Substitutions in an antibody Fv against an Anaerofustis tail assembly chaperone

Target chaperone: MLEINGKTYELKYTVGRIRMIEDTLGISLMATMVNANGMLSTSQLCNFIAFGLKENGKDYVDFNEGIKIADELLEKKGYANITTTVIEAIQRDCPFFFQAD

Starting antibody: VH: EVQLQESGPSLVKPSQTLSLTCSVTGDFLSRFLISWIRKFPGNKLEYMGYIFINGSLDYHPSLKSRISITRDTSKNQYYLQLNSVTTEDTATYYCASRLIPVWGAGTTVTVSS VL: DIVLTQSPATLSVTPGDSVSLSCRASQSISNYLHWYQQKSHESPRLLIKYASESLSGIPSRFSGSGSGTDFTLSINSVETEDFGMYFCQQSDNYPYTFGGGTKLEIK

Predicted complex (target, then binder):
């Protein structure tokens, strides 16, 4: 769980949320991760956060709110920490992306 | 399959530089964040620092003046240097991959005259 | 630095017992607490991340709970292979720190 301004959030990446991100950004998640060694652009990272954020015990946050939270997380925790947290959440929720055929 | 293996001298004299190598196999996930951790006699663990896949570093503040973590991406090797060692640096040294997650087998270094 | 205090220092049990290991942080670390196992002559193994998240390949008898400052690792029905050292580690703020460990040993 992530904590910002006294509220707790979790990142949750269903297959549907991943499709939403890919459609919105016009990217393939796996191609982006492989080609950039897991290095997401600031814009990509903020979108992954925004589409993945659920307030604890509630539904997904609104996109504009998610982007504001993503900006705060980057400022408070730094790029390396937050990128690692996002990738770990995707590994947990979508393990099929990381398994060899 | 991901493997990490530490290598280097098992004995280092006081005031010298301790130099260790971590060899890493696997894809970008195995190399995403590589950490150095040491275990002292008496089972105390210390997180020494890490190198992130973009090359950014973070060091334990107590070690910052004498530690260096570097890498050679063409060889998938990660290096730890610890300058001006004392007997208090005697420990088992590990490298670890964050995302896979796995630790190397460790290498024991004794600092002694 | 964030101090993690593990208790008890040693826990002697019979296989089949259920046990709880405590880790307390000197300040709130949200859920940025991770549990490791280290058996004799082996490297540490990650059991639980982010206080309660399971990992593939870790037996389901291991579970974690807590947030803020108080964290617990639970082992339901200890097996002989479970004896060894257990460490908590926080990643909320740098420097990352480990607890002093709990030794789980056969009674």
């Amino acid at each position: 769980m992530l904590e910002i301004n006294g509220k707790t959030y979790e990142l949750k990446y269903t297959v549907g949320r991943i499709r939403m991100i890919e459609d919105t950004l016009g990217i393939s998640l796996m191609a982006t991760m492989v080609n950039a060694n897991g290095m997401l652009s600031t814009s990509q990272l903020c979108n992954f956060i925004a589409f993945g954020l659920k307030e604890n015990g509630k539904d997904y946050v609104d996109f504009n709110e998610g982007i504001k939270i993503a900006d705060e997380l980057l400022e408070k925790k730094g790029y390396a920490n937050i990128t690692t947290t996002v990738i770990e959440a995707i590994q947990r929720d979508c393990p099929f992306f990381f398994q060899a055929d | 399959e991901v493997q990490l293996q530490e290598s280097g001298p098992s004995l280092v004299k006081p005031s010298q530089t301790l130099s260790l190598t971590c060899s890493v196999t696997g894809d970008f996930l195995s190399r995403f964040l590589i950490s150095w951790i040491r275990k002292f006699p008496g089972n105390k663990l210390e997180y020494m620092g890490y190198i992130f896949i973009n090359g950014s570093l973070d060091y334990h503040p107590s070690l910052k003046s004498r530690i260096s973590i570097t890498r050679d991406t063409s060889k998938n090797q990660y290096y730890l240097q610890l300058n001006s060692v004392t007997t208090e640096d005697t420990a088992t040294y590990y490298c670890a991959s964050r995302l896979i997650p796995v630790w190397g087998a460790g290498t024991t270094v004794t600092v002694s005259s | 630095d964030i101090v993690l205090t593990q208790s008890p220092a040693t826990l002697s049990v019979t296989p089949g017992d259920s046990v709880s290991l405590s880790c307390r942080a000197s300040q709130s670390i949200s859920n940025y607490l991770h549990w490791y196992q280290q058996k004799s002559h082996e490297s540490p193994r990650l059991l639980i991340k982010y206080a309660s998240e399971s990992l593939s390949g870790i037996p389901s008898r291991f579970s974690g709970s807590g947030s803020g400052t108080d964290f617990t690792l639970s082992i339901n029905s200890v097996e002989t292979e479970d004896f060894g050292m257990y460490f908590c580690q926080q990643s909320d703020n740098y420097p990352y720190t480990f607890g002093g460990g709990t030794k789980l040993e056969i009674k």

Antibody residues are marked HC (heavy chain) or LC (light chain), and unmarked residues are the target's. Numbering is sequential along each chain.

The site centres on a helix that includes Tyr79 through Gln91. The starting HC covers its Thr83, Thr84 and Ile87 face and the neighbouring Asn37 to Met39 loop. The LC meets Met1 to Glu3, Lys77 and Glu88. All structures and binding effects here are computed predictions, not experimental findings.

1. Problem: Do LC Ile29Val, Ser30Glu and Asn31Asp undermine what the starting design does well? Solution: No, they build on it, improving predicted binding, and all three are carried forward. LC Glu30 trades serine's hydrogen bond to Glu3 for salt bridges with Lys76 and Lys77, which plausibly outweigh the like charge of Glu3. LC Asp31 keeps the contacts with Met1, and LC position 29 has no steady contact either way.

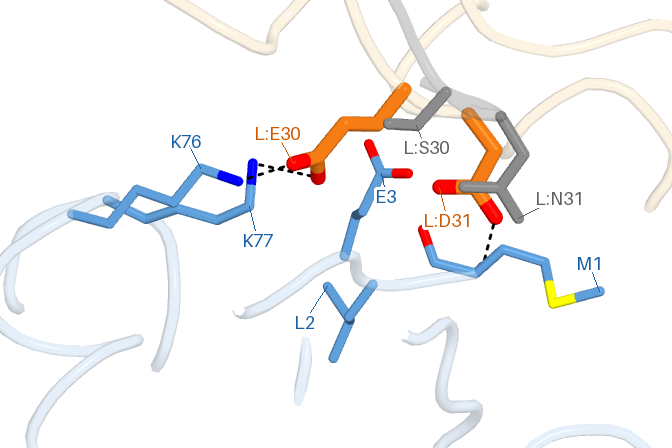
LC Ser30Glu and Asn31Asp near Met1, Glu3, Lys76 and Lys77, with old side chains gray, new ones orange and target residues blue. Each close-up shows one of several predicted models, with close polar atoms joined by dashes; the text goes by what most predictions agree on, which may be fewer bonds.

2. Problem: If we make HC Leu29Ile, Phe52Tyr and Asn54Ala, do we lose affinity? Solution: Yes, predicted affinity falls sharply. Previously, HC Leu29 touches Phe98, HC Asn54 touches Met39, and HC Phe52 lies against Met39, Tyr79, Ala80 and Thr83. This candidate cannot be placed reliably on the target, so contacts cannot identify the culprit.

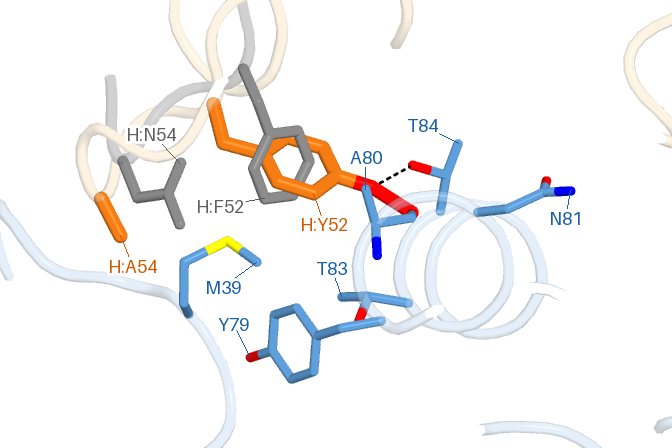
HC Phe52Tyr and Asn54Ala near Met39, Tyr79, Ala80 and Thr83.

3. Problem: Are HC Phe32Val and Asn54His a good or bad idea for binding? Solution: A bad idea, as modelled binding drops. HC Phe32 spans Gly38, Thr83, Thr84 and Ile87, whereas valine only grazes Met39 and is probably too short. HC His54 adds contact with Asn37, but HC Arg98 loses its salt bridge to Glu88.

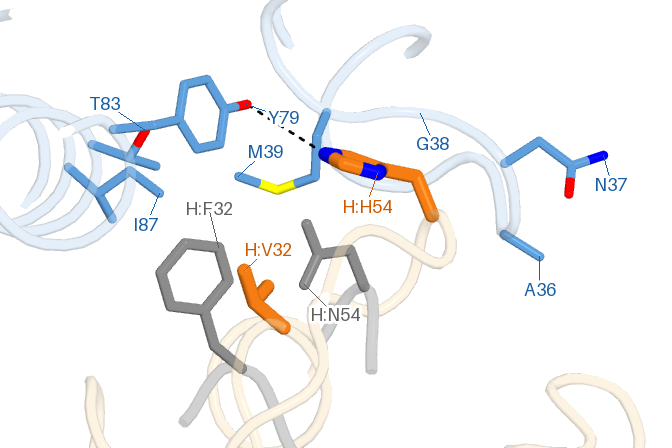
HC Phe32Val and Asn54His near Asn37, Met39, Thr83 and Ile87.

4. Problem: Do HC Phe52Arg and LC Ser91Ile undermine the best design so far? Solution: Yes, severely, according to the prediction. No dependable pose emerges, so any explanation is tentative. Arginine brings charge to a largely nonpolar patch, and isoleucine may crowd the spot where LC Ser91 makes a backbone hydrogen bond to Asn81.

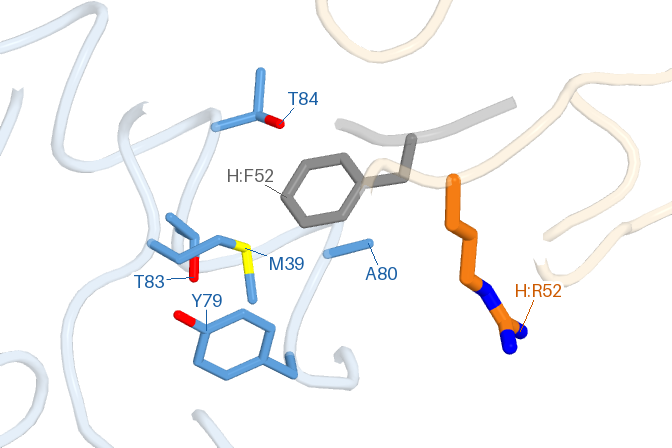
HC Phe52Arg, laid onto the earlier pose, near Met39, Tyr79 and Ala80.

5. Problem: Do we lose affinity with HC Phe32Trp, Ile53Leu and Ile100Pro? Solution: No, computed affinity is about level, and the candidate is set aside. HC Trp32 hydrogen-bonds to the Gly38 backbone but leaves Thr84 and Ile87. HC Leu53 keeps Asn37 and loses Met39, while HC Pro100 gives up a faint touch on Gln91. Gains and losses appear to cancel.

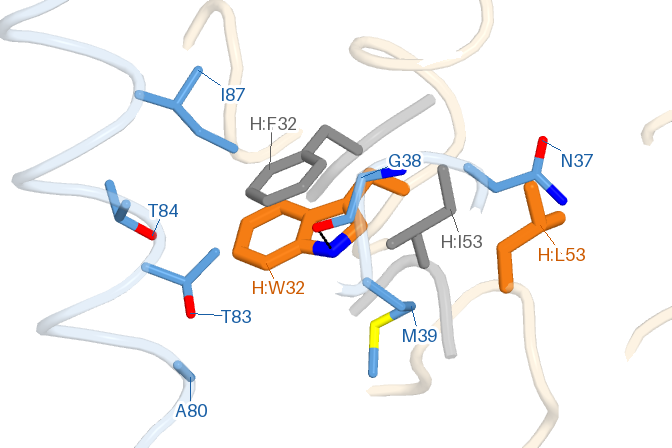
HC Phe32Trp and Ile53Leu near Asn37, Gly38, Met39 and Thr83.

6. Problem: HC Ile53Leu with Asn54Pro: good or bad for binding? Solution: Bad, since predicted binding weakens. HC Leu53 merely brushes Asn37, where isoleucine rests on both Asn37 and Met39. HC Pro54 still meets Met39. Because the leucine is tolerated in candidate 5, suspicion falls on proline constraining the CDR-H2 backbone.

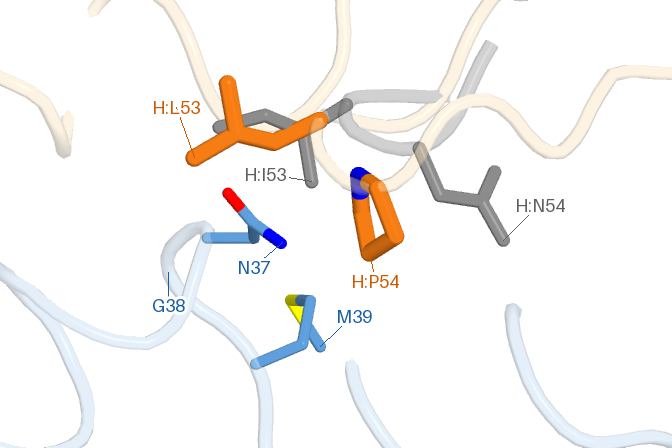
HC Ile53Leu and Asn54Pro beside Asn37, Gly38 and Met39.

7. Problem: Do LC Asp31Asn and Tyr32Trp undercut the best design so far? Solution: No, they strengthen modelled binding, and both are kept. LC Trp32 loses tyrosine's hydrogen bond to Thr85 but retains Leu2 and Lys77, reaches Leu73, Asn81 and Ile82, and bonds to the Glu3 backbone. The restored LC Asn31 bonds to the backbones of both Met1 and Glu3. The larger ring probably fills the space between strand and helix better, though either substitution may contribute.

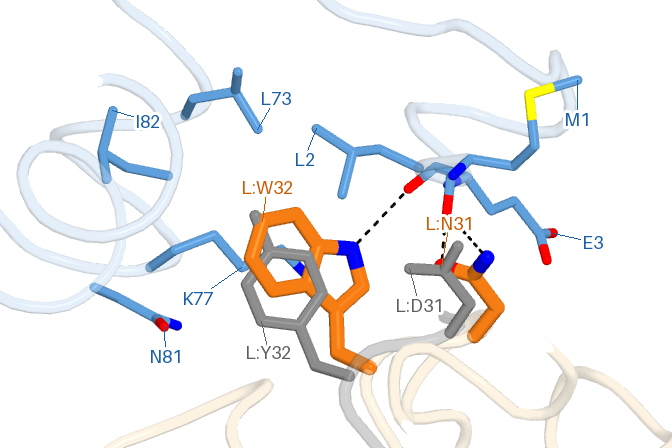
LC Tyr32Trp and Asp31Asn near Leu2, Glu3, Leu73 and Ile82, with the old binder laid onto the new pose.

8. Problem: If we make HC Phe28Ser and Ile53Phe, does affinity suffer? Solution: Yes, it is expected to fall. HC Phe28 lies against Met33, Asn37, Gly38 and Phe98, and serine holds none of them. HC Phe53 adds Gly38 to the existing Asn37 contact, apparently too little to replace that hydrophobic cover.

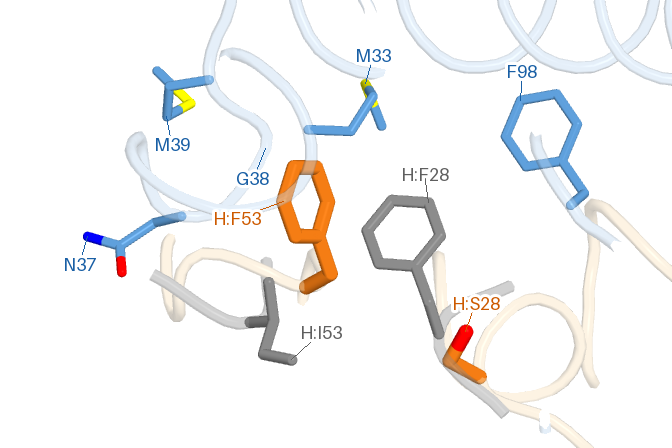
HC Phe28Ser and Ile53Phe near Met33, Asn37, Gly38 and Phe98.

9. Problem: Are LC Asn31Asp and Trp32Asp a good or bad idea? Solution: A very bad one, with a steep predicted drop in binding. LC Asp32 forms a salt bridge with Lys77 but forfeits tryptophan's broad packing, and both positions lose their bonds to the Glu3 backbone. An ion pair seems a poor exchange for a large ring here.

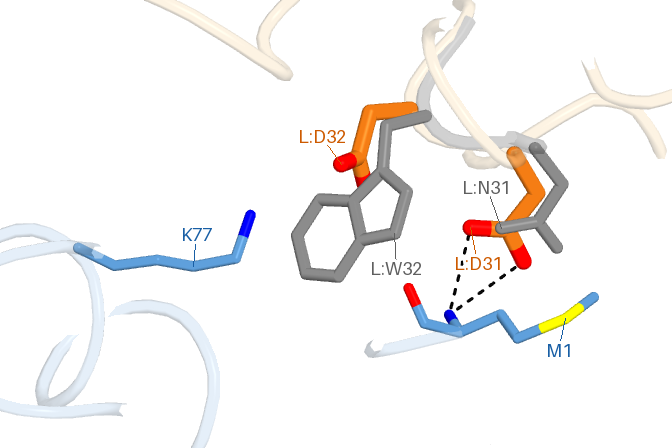
LC Trp32Asp and Asn31Asp near Met1 and Lys77, with the old binder laid onto the new pose.

10. Problem: Do LC Glu30Asp, Lys49Leu and Tyr50Trp undermine the best design so far? Solution: No, the candidate keeps pace in predicted binding, without replacing it. LC Asp30 preserves the Lys77 salt bridge but no longer reaches Ile4 or Asn5. The framework residue LC Leu49 cannot pair with Glu88 as lysine does, and LC Trp50 exchanges a Thr85 hydrogen bond for contact with Met1. New HC contacts may compensate.

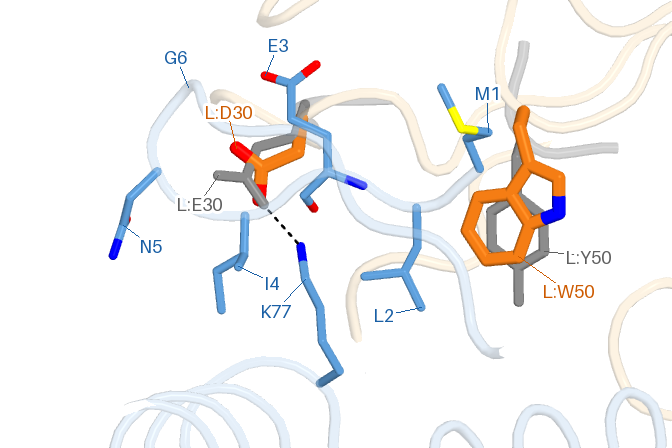
LC Glu30Asp and Tyr50Trp near Met1, Leu2, Glu3 and Lys77.

11. Problem: Does making HC Ile53Phe with LC Glu30Ser and Trp32Tyr cost affinity? Solution: Yes, computed affinity falls a long way. The pose shifts, and HC position 53 moves from Asn37 to Met39. LC Ser30 lacks the Lys77 salt bridge, while LC Tyr32 regains Thr85 but misses Leu73, Asn81 and Ile82. Undoing two adopted CDR-L1 substitutions is the likely cause, although HC Phe53 may share the blame.

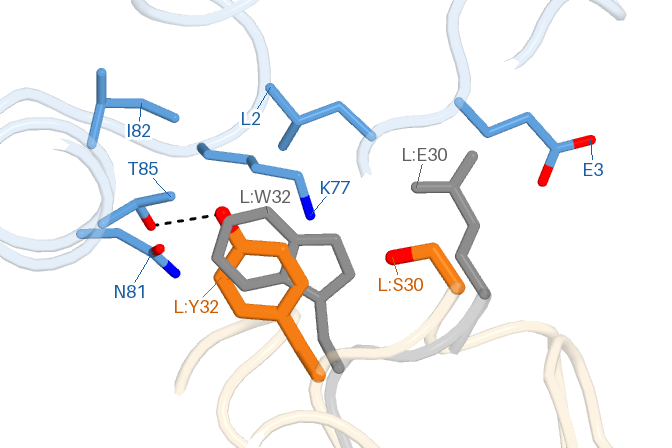
LC Trp32Tyr and Glu30Ser near Leu2, Glu3, Lys77 and Thr85, with the old binder laid onto the new pose.

12. Problem: HC Leu99Tyr with LC Tyr50Leu: good or bad for binding? Solution: Bad, as binding is predicted to decline. In CDR-H3, HC Leu99 sits against Thr84, Ile87 and Glu88, but tyrosine keeps only Thr84, perhaps because its flat ring fits the helix poorly. LC Leu50 retains Leu2 but has no hydroxyl to bond with Thr85.

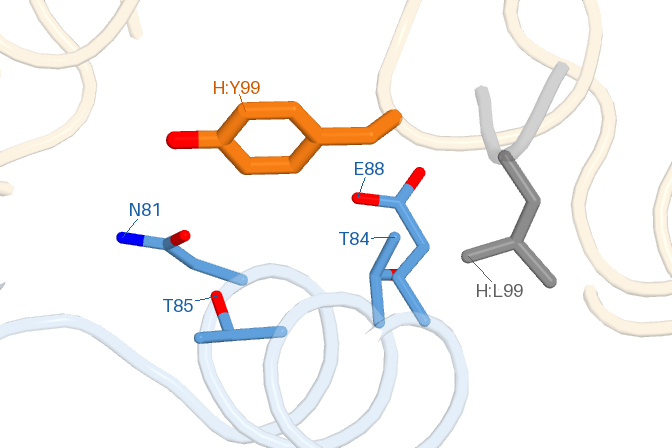
HC Leu99Tyr near Thr84 and Glu88, with the old binder laid onto the new pose.

13. Problem: Do HC Phe52Ala and Arg98Tyr weaken the best design so far? Solution: No, modelled binding stays about even, and neither is adopted. HC Ala52 gives up the ring's packing for a slight touch on Tyr79. HC Tyr98 replaces arginine's hydrogen bond to Asn81 with packing across Ala80, Asn81 and Thr84, so one ring may make up for the other.

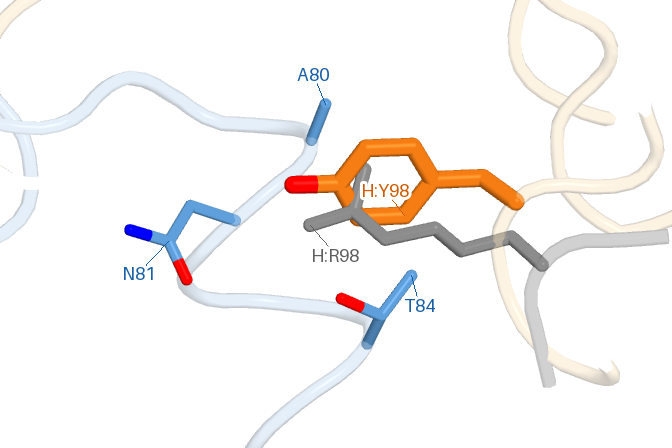
HC Arg98Tyr beside Ala80, Asn81 and Thr84.

14. Problem: If we make HC Phe32Ile and Leu99Ile, do we lose affinity? Solution: No, predicted affinity roughly holds, and the best design so far stands. HC Ile32 keeps Ile87 while releasing Gly38, Met39 and Thr83, and HC Ile99 meets the same residues as leucine. Aliphatic contact with this helix appears sufficient.

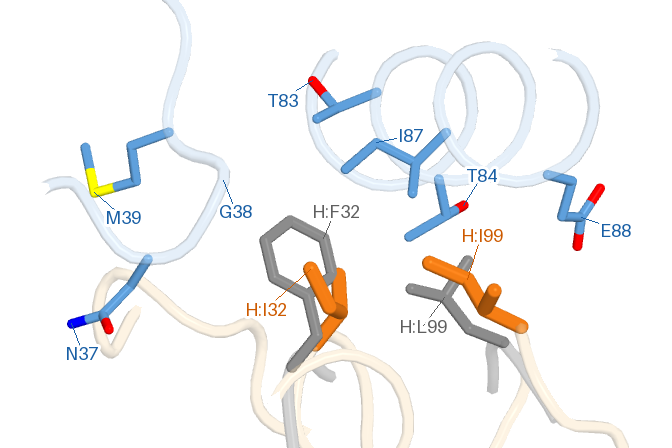
HC Phe32Ile and Leu99Ile near Thr84, Ile87 and Glu88.

15. Problem: Are HC Phe32Ile and Leu99Asp a good or bad idea? Solution: A bad idea, because computed binding drops. HC Ile32 touches Thr84 and Ile87, and only HC position 99 differs from candidate 14, which points to the aspartate. It loses Ile87 and places a negative charge beside Glu88, probably adding repulsion to poorer packing.

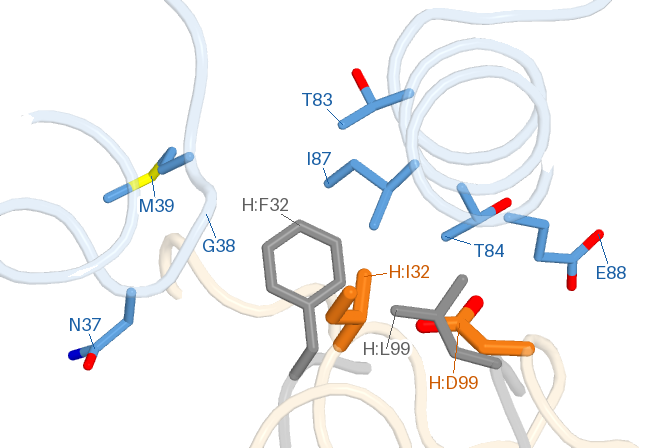
HC Phe32Ile and Leu99Asp near Thr84, Ile87 and Glu88.

16. Problem: Do HC Asp27Ser and Phe32Leu undermine the best design so far? Solution: No, they build on it with stronger predicted binding, and both are kept. HC Leu32 rests on Thr84 and Ile87, leaving Gly38, Met39 and Thr83. HC position 27 has no steady contact before or after. Leucine may suit the helix better, but the contacts do not clearly explain the gain.

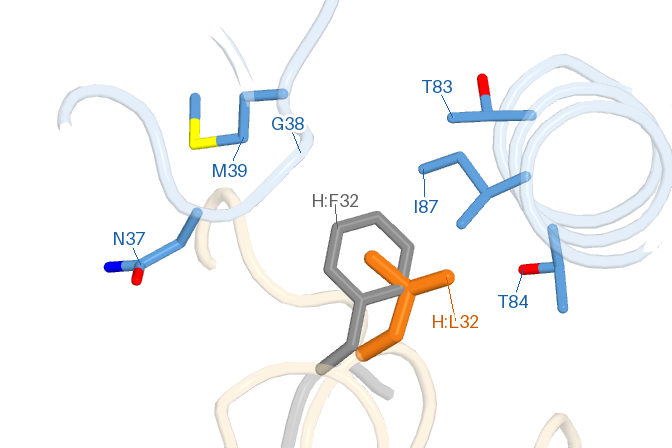
HC Phe32Leu near Gly38, Met39, Thr84 and Ile87.

Candidate 16 is the best overall, with a confidently modelled interface and far better predicted binding than the start. It carries HC Asp27Ser and Phe32Leu, plus LC Ile29Val, Ser30Glu and Tyr32Trp.

Final antibody: VH: EVQLQESGPSLVKPSQTLSLTCSVTGSFLSRLLISWIRKFPGNKLEYMGYIFINGSLDYHPSLKSRISITRDTSKNQYYLQLNSVTTEDTATYYCASRLIPVWGAGTTVTVSS VL: DIVLTQSPATLSVTPGDSVSLSCRASQSVENWLHWYQQKSHESPRLLIKYASESLSGIPSRFSGSGSGTDFTLSINSVETEDFGMYFCQQSDNYPYTFGGGTKLEIK

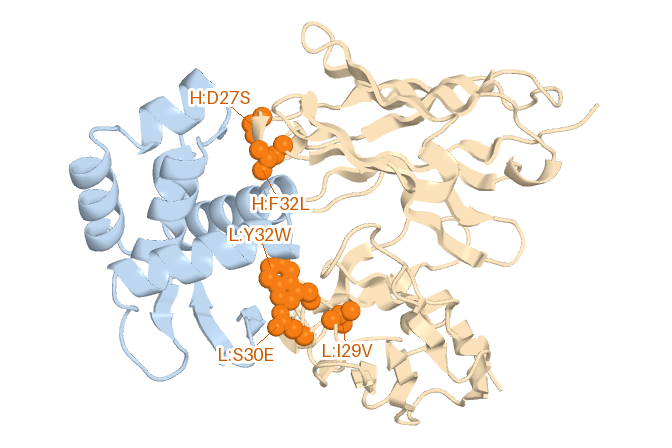
The final complex, with the target pale blue, the binder pale orange and side chains that differ from the start as orange spheres.

What does this target want? Since substitutions come in groups, individual preferences are inferred. On the LC, the predictions favor an acidic residue at 30 facing Lys77, asparagine at 31 bonding to the target's N-terminal backbone, and tryptophan at 32 between Leu2 and Ile82. On the HC, they favor phenylalanine at 28 against Met33 and Phe98, and leucines at 32 and 99 against Thr84 and Ile87, with isoleucine tolerated.

They disfavor an acid at HC 99 beside Glu88 and smaller residues at HC 28 or LC 32. Valine at HC 32, tyrosine or arginine at HC 52, phenylalanine at HC 53, tyrosine at HC 99 and replacements for HC Asn54 also warrant caution, as each appears only in candidates predicted to bind more weakly.